A phenylalanine on a surface loop marks one edge of this site on a CBM-cenC domain-containing protein from Aspergillus. Beside it lie strands bearing isoleucines, a methionine and small polar residues, bordered by prolines and glutamates. The binder is a 63-residue minibinder with three helices. Every structure and effect described here is computational, with a prediction deciding each outcome in place of an assay.

Target sequence: MPCNDINNFSFEHDFDYWCPAENPLTTSWVQSGTAYAGEKFLAVATTPTTPIGIVSQDLFWLDDETPYELTVQVRLVEPFGAVEDGCTVSAHLGEQEIAAEVLKSTEGDWTALTGSIQPSARNLTFSLMAACGFGAHASEELQGQVQWDEVLFGPLCD

Starting binder sequence: MSERAEELSEEIREFLMENFGFSPEDAALIVKVVSKALDEEGLEDFYEQLKEIAEELRREASQ

Modelled complex:
């Protein structure tokens, strides 16, 4: 059995257990389509006026004496700015970074973001962050998306 | 990191909370990420981008 502390890790239940950031810099939704697994995935718009997307989930009863491993699937679609400057995608546990990459393209397919971290406390917020288009002023209505699916994060299981 | 980049990072963090309603935790995460990705000039450009977004939002709210 894979150990996974993430509830609704495949977004098949929309935003259940997830808290999208509710602020003017972030636009996110759950979308049906060609998902990594199942039928649905998380999408985050990446535009000059919404350049930063954070979606999070509070985790409880973490074992702060054991390393946890992350594997999450990321896909870039029509990414404004992502071709030239890339999109920064990252995952965090509290204030600690689990993994981060700058992605210019995923060739229309899913790529894994992976990392390992030992929790610093028993209760922490797990966050997915996407940031594209830093300092850009979109001349038109071109938009990109960062998409997330299959968020696996937990200790090793026997 | 230069002294100016550190000052920009702190200003941006406070700006995010005051103007966009980010929690202290989220604002800190954003600043950590962008500070690793951008040099001082990039941070200045990002700060100007945020100011323009905030100004537009304030203008729309006043209509």
């Amino acid at each position: 059995m894979p150990c996974n502390d993430i509830n609704n890790f495949s977004f098949e239940h929309d935003f259940d257990y997830w808290c999208p950031a509710e602020n003017p810099l972030t636009t996110s939704w759950v979308q049906s389509g060609t998902a990594y697994a199942g039928e649905k995935f998380l999408a985050v718009a990446t535009t000059p006026t919404t350049p930063i997307g954070i979606v999070s989930q509070d985790l409880f009863w973490l074992d702060d004496e054991t390393p946890y491993e992350l594997t999450v699937q990321v896909r870039l679609v029509e990414p404004f700015g992502a071709v030239e400057d890339g999109c920064t995608v990252s995952a965090h546990l509290g204030e600690q970074e689990i993994a981060a990459e700058v992605l210019k393209s995923t060739e229309g397919d899913w790529t894994a973001l992976t990392g390992s971290i030992q929790p610093s406390a028993r209760n922490l917020t797990f966050s997915l962050m996407a940031a594209c288009g830093f300092g850009a002023h979109a001349s038109e209505e071109l938009q990109g998306q960062v998409q997330w699916d299959e968020v696996l994060f937990g200790p090793l299981c026997d | 990191m230069s002294e100016r980049a550190e000052e920009l990072s702190e200003e941006i963090r406070e700006f995010l909370m005051e103007n966009f309603g980010f929690s202290p935790e989220d604002a800190a995460l954003i600043v950590k990420v962008v500070s690793k990705a951008l040099d001082e000039e990039g941070l200045e450009d990002f700060y100007e981008q945020l100011k323009e977004i905030a100004e537009e939002l304030r203008r729309e709210a006043s209509q």

Mutations are always in the binder. Each trial is built on, and compared with, the best design so far, called the current lead. At first this is the starting design.

Trial 1 puts methionine in place of Phe20, which rests on target Pro24 and Leu25, and lysine in place of Leu29, which lies against target His92 and Glu95. Swap these in and the binder is predicted to bind much like the current lead, which stays. Met20 keeps the same partners, while Lys29 meets target His92 and Met129 and hydrogen bonds to Ser127. Binder Lys32 loses its hydrogen bond to the target Glu95 backbone, so gains and losses may cancel.

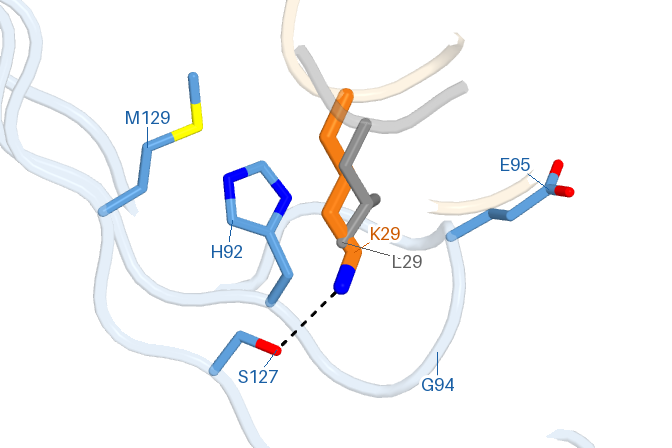
Lysine in place of Leu29 near target His92, Ser127 and Met129, with the old side chain gray, the new one orange and target residues blue. These views use one predicted model apiece and draw its polar contacts as dashes; a bond that most other predictions lack is treated as absent in the text.

Trial 2 has isoleucine in place of Phe20 and phenylalanine in place of Gln49, a third-helix residue that hydrogen bonds to the target backbone at Pro48, Gly133 and Gly135. According to the model, the pair decreases binding. Ile20 retains target Pro24 and Leu25, and Phe49 lies against Pro48, Pro51 and Gly135. Its ring cannot replace the amide's hydrogen bonds, which may explain the loss.

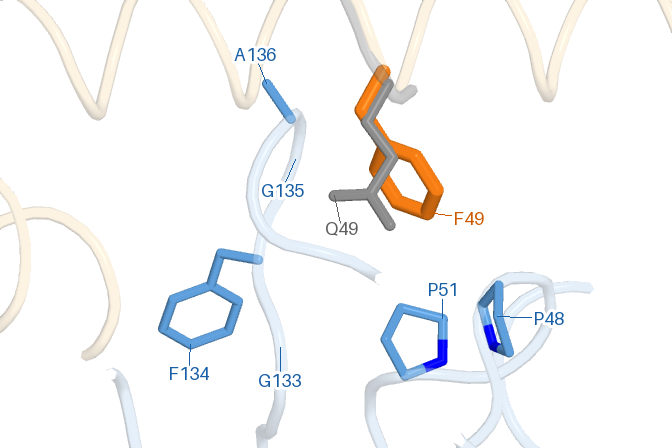
Phenylalanine in place of Gln49, among target Pro48, Pro51, Gly133 and Gly135.

Trial 3 brings asparagine in place of Val33, phenylalanine in place of Val34, and isoleucine in place of both Leu38 and Leu50. Val33 touches target Thr88 and Met129, Val34 and Leu38 touch target Phe134, and Leu50 touches target Leu25. The predicted binding call is a loss. Asn33 adds a hydrogen bond to target Ser90, but binder positions 34, 38 and 46 all lose Phe134, and Ile50 only grazes Leu25. Breaking up the nonpolar cluster around that ring probably costs more than the new bond returns.

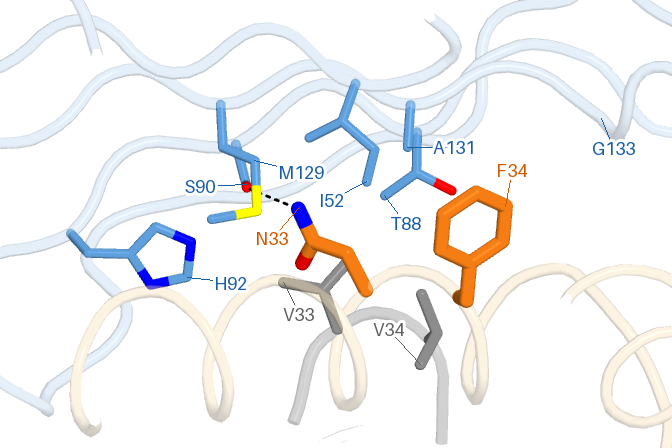
Asparagine in place of Val33 and phenylalanine in place of Val34, near target Thr88, Ser90, Ala131 and Gly133.

Trial 4 uses aspartate in place of Glu25, alanine in place of Lys36, glutamate in place of Gln49 and phenylalanine in place of Leu57. Binder Glu25 hardly reaches the target, Lys36 forms a salt bridge with target Glu97, Gln49 bonds to loop backbones, and Leu57 touches target Pro24. With these changes, the binder appears in the model to underperform the current lead. No reliable pose emerges, but alanine cannot form the salt bridge, and charged glutamate cannot donate hydrogen bonds to backbone carbonyls.

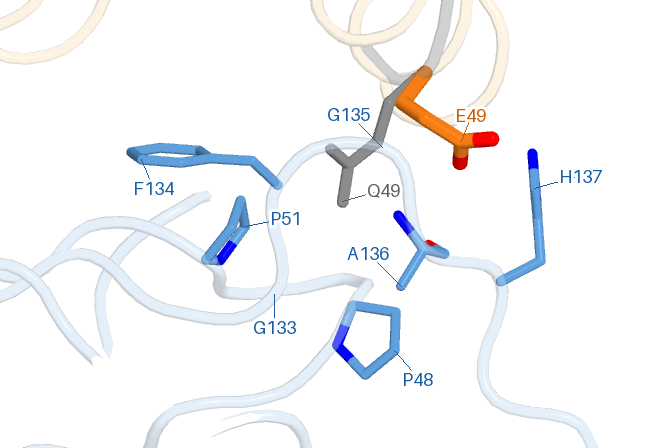
Glutamate in place of Gln49, laid onto the earlier pose beside target Pro48, Gly133 and Gly135.

Trial 5 sets glycine in place of Asp26, which contacts target Ile54, and tyrosine in place of Phe46, which contacts target Ile52 and Phe134. From what the model says, the pair likely diminishes binding greatly. The binder's placement becomes uncertain. Glycine may loosen the second helix, and tyrosine may push a hydroxyl into nonpolar surroundings.

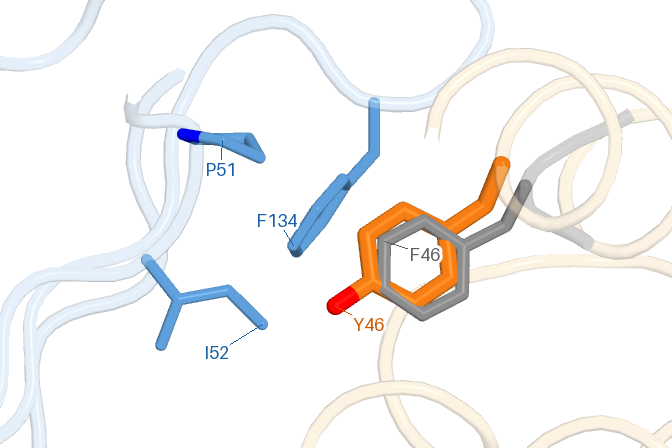
Tyrosine in place of Phe46, near target Pro51, Ile52 and Phe134.

Trial 6 places alanine in place of Val33, the partner of target Thr88 and Met129, and valine in place of Asp45, which brushes target Gly135. Swap these in and the design ends up a weaker predicted binder. Ala33 keeps both partners and adds a backbone hydrogen bond to Thr88, while Val45 meets target Gly135 and Ala136. However, binder Glu25 approaches the like charge of target Glu95, and binder Lys32 loses its bond there. A slightly reseated helix could be responsible.

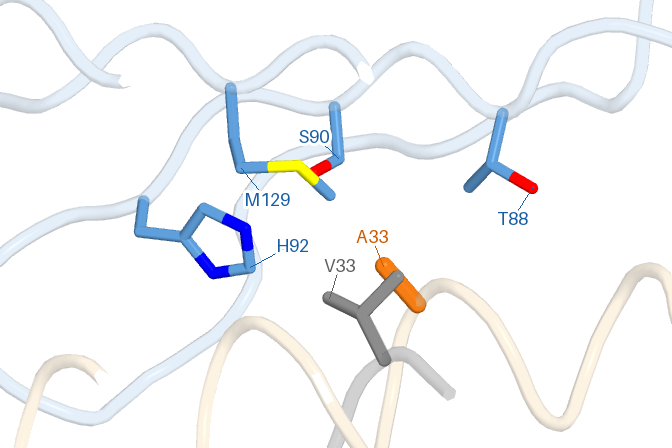
Alanine in place of Val33, facing target Thr88, Ser90 and Met129.

Trial 7 has threonine in place of Leu29, beside target His92 and Glu95, and leucine in place of Ile30, which covers target Ile52 and Ile54. According to the model, these leave binding essentially unaffected, and the current lead stays. Thr29 touches target His92 and Met129, and Leu30 touches Ile52 and Met129. This patch seems to accept some exchange of nonpolar contacts.

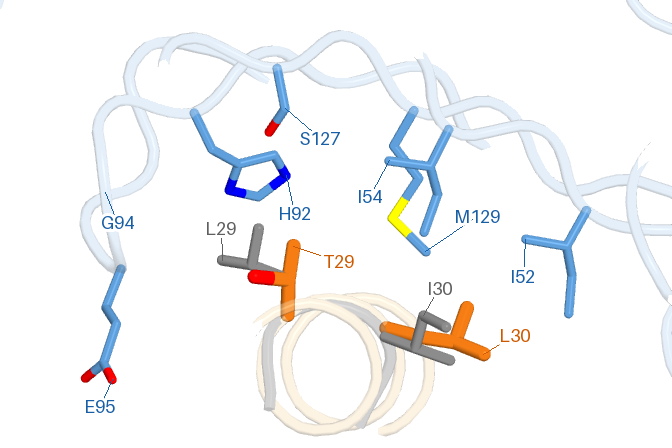
Threonine in place of Leu29 and leucine in place of Ile30, over target Ile52, Ile54, His92 and Met129.

Trial 8 introduces tryptophan in place of Leu16, which grazes target Leu25, and serine in place of Phe20, which covers target Pro24 and Leu25. The predicted binding call is a large loss. The model cannot place the binder with confidence. Serine offers that loop little nonpolar surface, and tryptophan may crowd the binder's own helices.

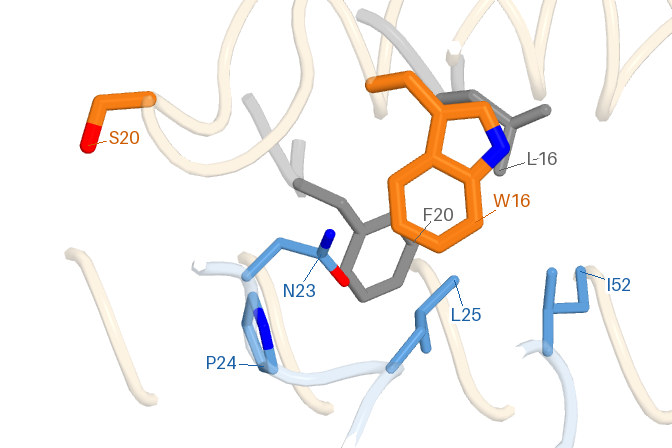
Serine in place of Phe20 and tryptophan in place of Leu16, laid onto the earlier pose near target Pro24 and Leu25.

Trial 9 tries tyrosine in place of Asp26, next to target Ile54, and serine in place of Leu50, next to target Leu25. With this pair, the binder is predicted to fall far short of the current lead. There is no dependable pose to inspect. The ring may be too bulky, or losing leucine may weaken both the contact and the helical bundle.

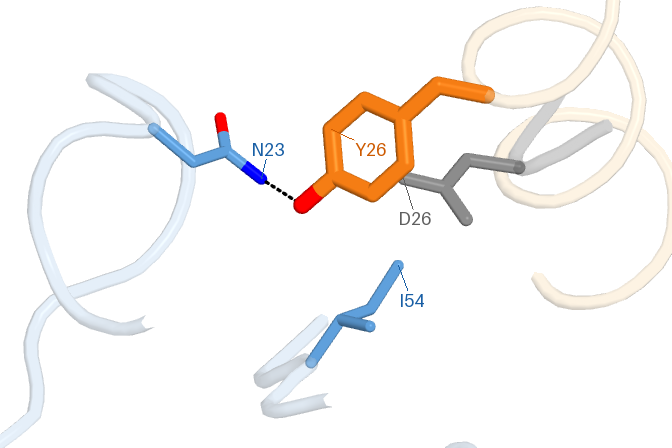
Tyrosine in place of Asp26, near target Asn23 and Ile54.

Trial 10 combines tyrosine in place of Phe46, the partner of target Ile52 and Phe134, with methionine in place of Leu57, the partner of target Pro24. From what the model says, this likely diminishes binding. The pose is again unresolved. Both designs carrying Tyr46 lose ground, which casts suspicion on its hydroxyl without isolating it.

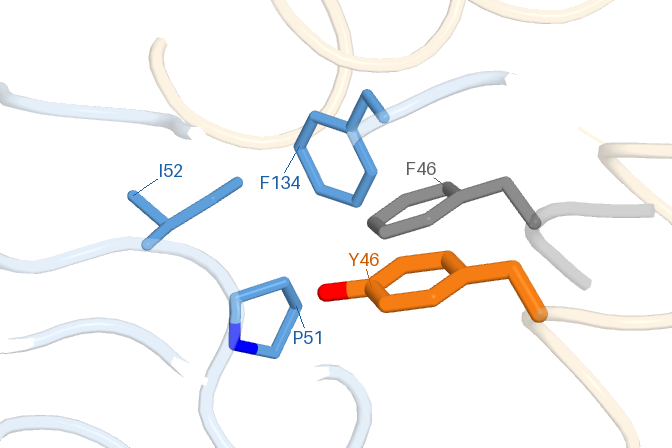
Tyrosine in place of Phe46, beside target Ile52 and Phe134.

Trial 11 puts alanine in place of Val34, which touches target Phe134, and tyrosine in place of Gln49, which bonds to the target backbone at Pro48, Gly133 and Gly135. Swap these in and the design ends up a stronger predicted binder, becoming the current lead. Ala34 still touches Phe134. Tyr49 keeps the hydrogen bond to Pro48 and lies against target Pro48, Pro51, Phe134 and Gly135. Unlike phenylalanine, it combines a ring with a hydrogen bond donor, which plausibly suits these loops, though Ala34 may also contribute.

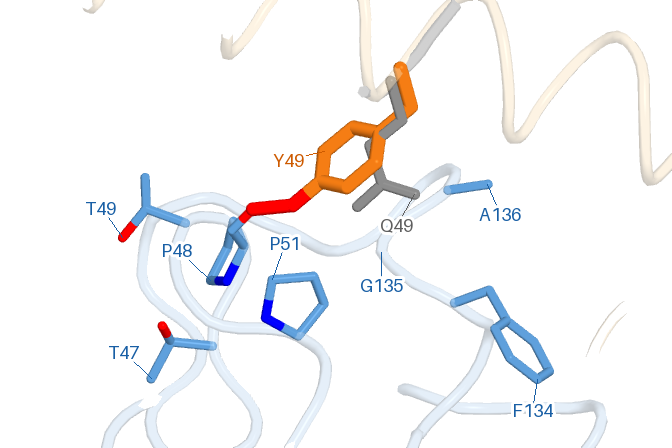
Tyrosine in place of Gln49, among target Pro48, Pro51, Phe134 and Gly135.

Trial 12 brings isoleucine in place of Val33, histidine in place of Ala37, phenylalanine in place of Leu38 and isoleucine in place of Tyr49. All the old residues border target Phe134, Ala37 only lightly, and Tyr49 also bonds to target Pro48. According to the model, the set sharply decreases binding. No trustworthy pose results. Larger side chains may crowd Phe134, while Ile49 offers neither ring nor hydroxyl.

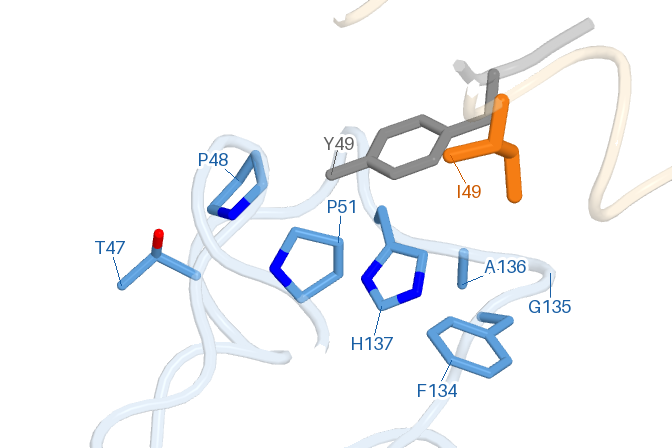
Isoleucine in place of Tyr49, near target Pro48, Pro51 and Phe134.

Trial 13 uses methionine in place of Leu29, glutamine in place of Lys32, arginine in place of Lys36 and tyrosine in place of Leu57. On the target, Leu29 now touches Ile54 and His92, Lys32 bonds to the Glu95 backbone, Lys36 pairs with Glu97, and Leu57 touches Pro24. The predicted binding call is a loss. Met29 broadens its contacts, Arg36 keeps the salt bridge, and Tyr57 bonds to the target backbone at Pro24 and Thr49. Against this, Gln32 makes only glancing contact and binder Tyr49 leaves target Phe134, which may outweigh the additions.

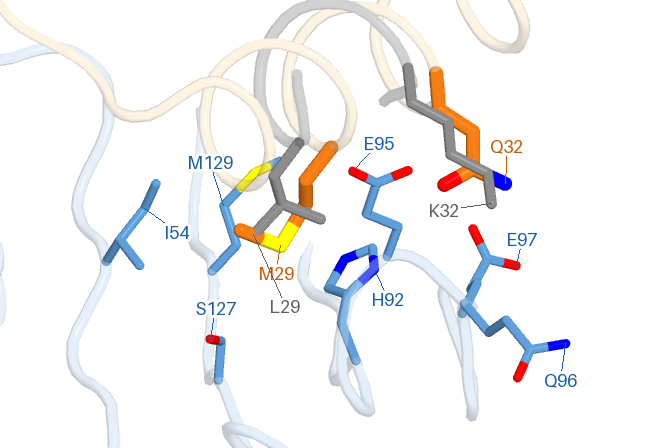
Methionine in place of Leu29 and glutamine in place of Lys32, near target His92, Glu95, Ser127 and Met129.

Trial 14 has serine in place of Phe22, a loop residue lying on target Asn23, Leu25 and Thr26, and arginine in place of Leu29, on target Ile54 and His92. With these mutations, the binder appears in the model to underperform the current lead. Arg29 hydrogen bonds to target Ser127 and the Gly94 backbone, but Ser22 merely brushes Asn23. Since lysine is tolerated at binder position 29 in trial 1, the missing ring is the likelier cause.

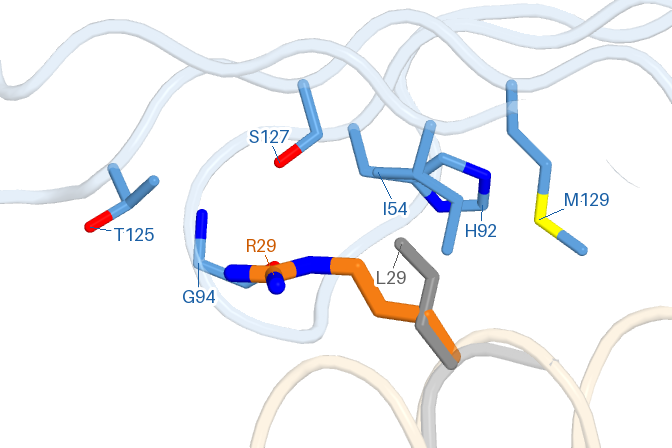
Arginine in place of Leu29, near target His92, Gly94 and Ser127.

Trial 15 sets glutamine in place of Asp26 and isoleucine in place of Leu29. Both old residues touch target Ile54, and Leu29 also touches His92. From what the model says, the pair likely enhances binding, and this design becomes the current lead. Gln26 stays on Ile54, Ile29 meets target His92 and Met129, and binder Ala28 gains target Glu95. A neutral amide may suit the nonpolar Ile54 better than a carboxylate does, but the two mutations cannot be separated.

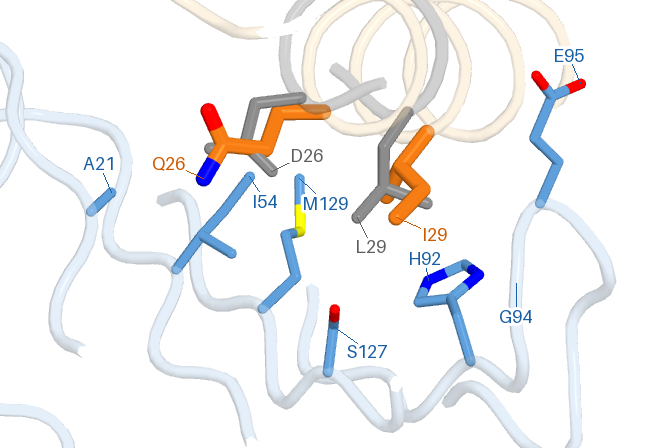
Isoleucine in place of Leu29 and glutamine in place of Asp26, over target Ile54, His92 and Met129.

Trial 16 tries arginine in place of Glu14, which has no lasting target contact, and methionine in place of Lys32, which now makes a salt bridge and a backbone hydrogen bond with target Glu95. Swap these in and predicted binding stays about level with the current lead, which is kept. Arg14 makes no lasting contact either, and Met32 scarcely reaches Glu95. The lysine's bonds seem dispensable here, perhaps because water competes for them.

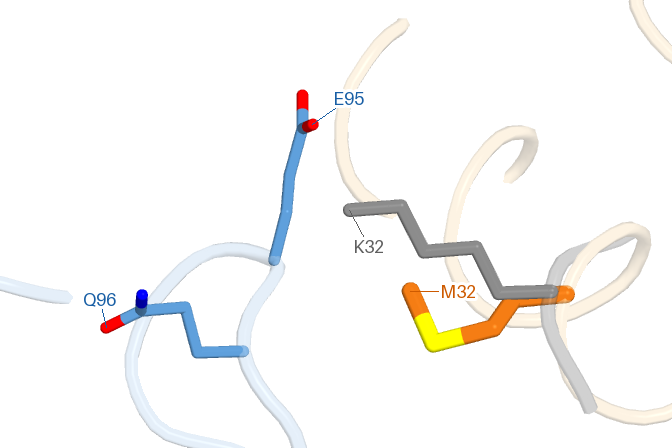
Methionine in place of Lys32, beside target Glu95 and Gln96.

Trial 17 combines arginine in place of Glu14, valine in place of Phe20, serine in place of Ala28 and valine in place of Ala37. Glu14 stays clear of the target, while the others touch its Pro24 and Leu25, its Glu95, and its Phe134, respectively. According to the model, the set increases binding, making it the current lead. Ser28 hydrogen bonds to Glu95, Val37 sits against Phe134, and Val20 meets target Asn23 and Leu25. Binder Phe22 gains target Ala21, Thr26 and Ile52, possibly because its smaller neighbor lets it settle. No single mutation can take the credit.

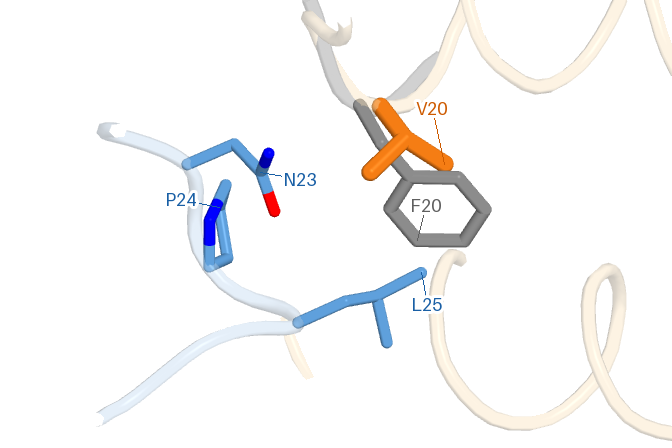
Valine in place of Phe20, beside target Asn23, Pro24 and Leu25.

Trial 18 puts phenylalanine in place of Val37, against target Phe134, and aspartate in place of Leu50, now only just touching target Leu25. The predicted binding call is a loss. Phe37 turns to target Thr88, Ala100 and Val102, and binder Tyr49 loses target Phe134 and Gly135. The ring may be too large for its old spot, and Asp50, still grazing Leu25, brings a charge into a nonpolar neighborhood.

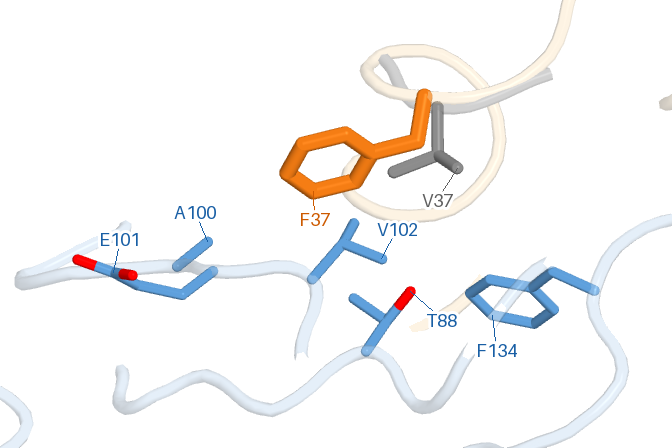
Phenylalanine in place of Val37, among target Thr88, Ala100, Val102 and Phe134.

Trial 19 brings threonine in place of Glu25, methionine in place of Ala34, asparagine in place of Lys36 and isoleucine in place of Phe46. On the target, Glu25 touches Gly94, Ala34 touches Phe134, Lys36 pairs with Glu97, and Phe46 covers Ile52 and Phe134. With these changes, the binder is predicted to fall well below the current lead. Thr25 and Met34 keep their partners, but Asn36 loses the salt bridge, Ile46 has no lasting contact, and binder Tyr49 leaves Phe134. Losing the aromatic cluster and the charge pair together probably explains the drop.

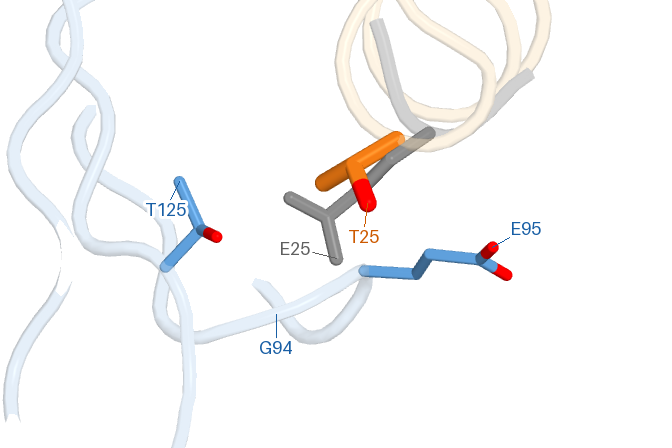
Threonine in place of Glu25, near target Gly94, Glu95 and Thr125.

The best design overall is that of trial 17, which carries forward the mutations of trials 11 and 15. It differs from the start at Arg14, Val20, Gln26, Ser28, Ile29, Ala34, Val37 and Tyr49. Its predicted binding is far better than the starting design's, and its modelled interface is confident.

Final binder sequence: MSERAEELSEEIRRFLMENVGFSPEQASIIVKVASKVLDEEGLEDFYEYLKEIAEELRREASQ

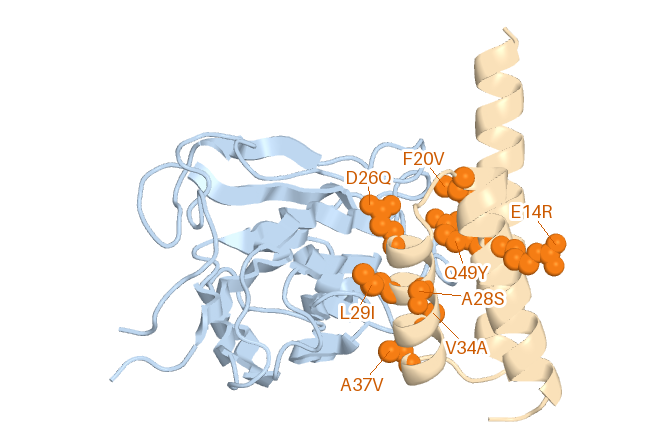
The final complex, with the target pale blue, the binder pale orange and side chains that differ from the start as orange spheres.

The predictions favor a snug nonpolar enclosure for target Phe134, built from binder Val33, Ala34, Val37, Leu38, Phe46 and Tyr49. They favor compact side chains at positions 34 and 37, phenylalanine at 46, and at 49 a ring that can also hydrogen bond to the target Pro48 backbone. Over target Ile52, Ile54, His92 and Met129, they favor aliphatic residues at binder positions 29 and 30, though 29 is tolerant, with neutral glutamine at 26. The target loop around Leu25 is best served by binder Phe22 with a small nonpolar neighbor at 20. At the acidic edge, the preferred design has binder Lys36 pairing with target Glu97 and Ser28 bonding to target Glu95, while Lys32 seems to matter less.

Because the mutations come in groups, each preference is an inference. On that footing, the predictions argue against crowding target Phe134, replacing binder Phe46, removing the positive charge at binder position 36, or putting small polar residues at binder positions 20, 22 and 50. They also suggest that a new hydrogen bond seldom repays the loss of nonpolar packing at this site.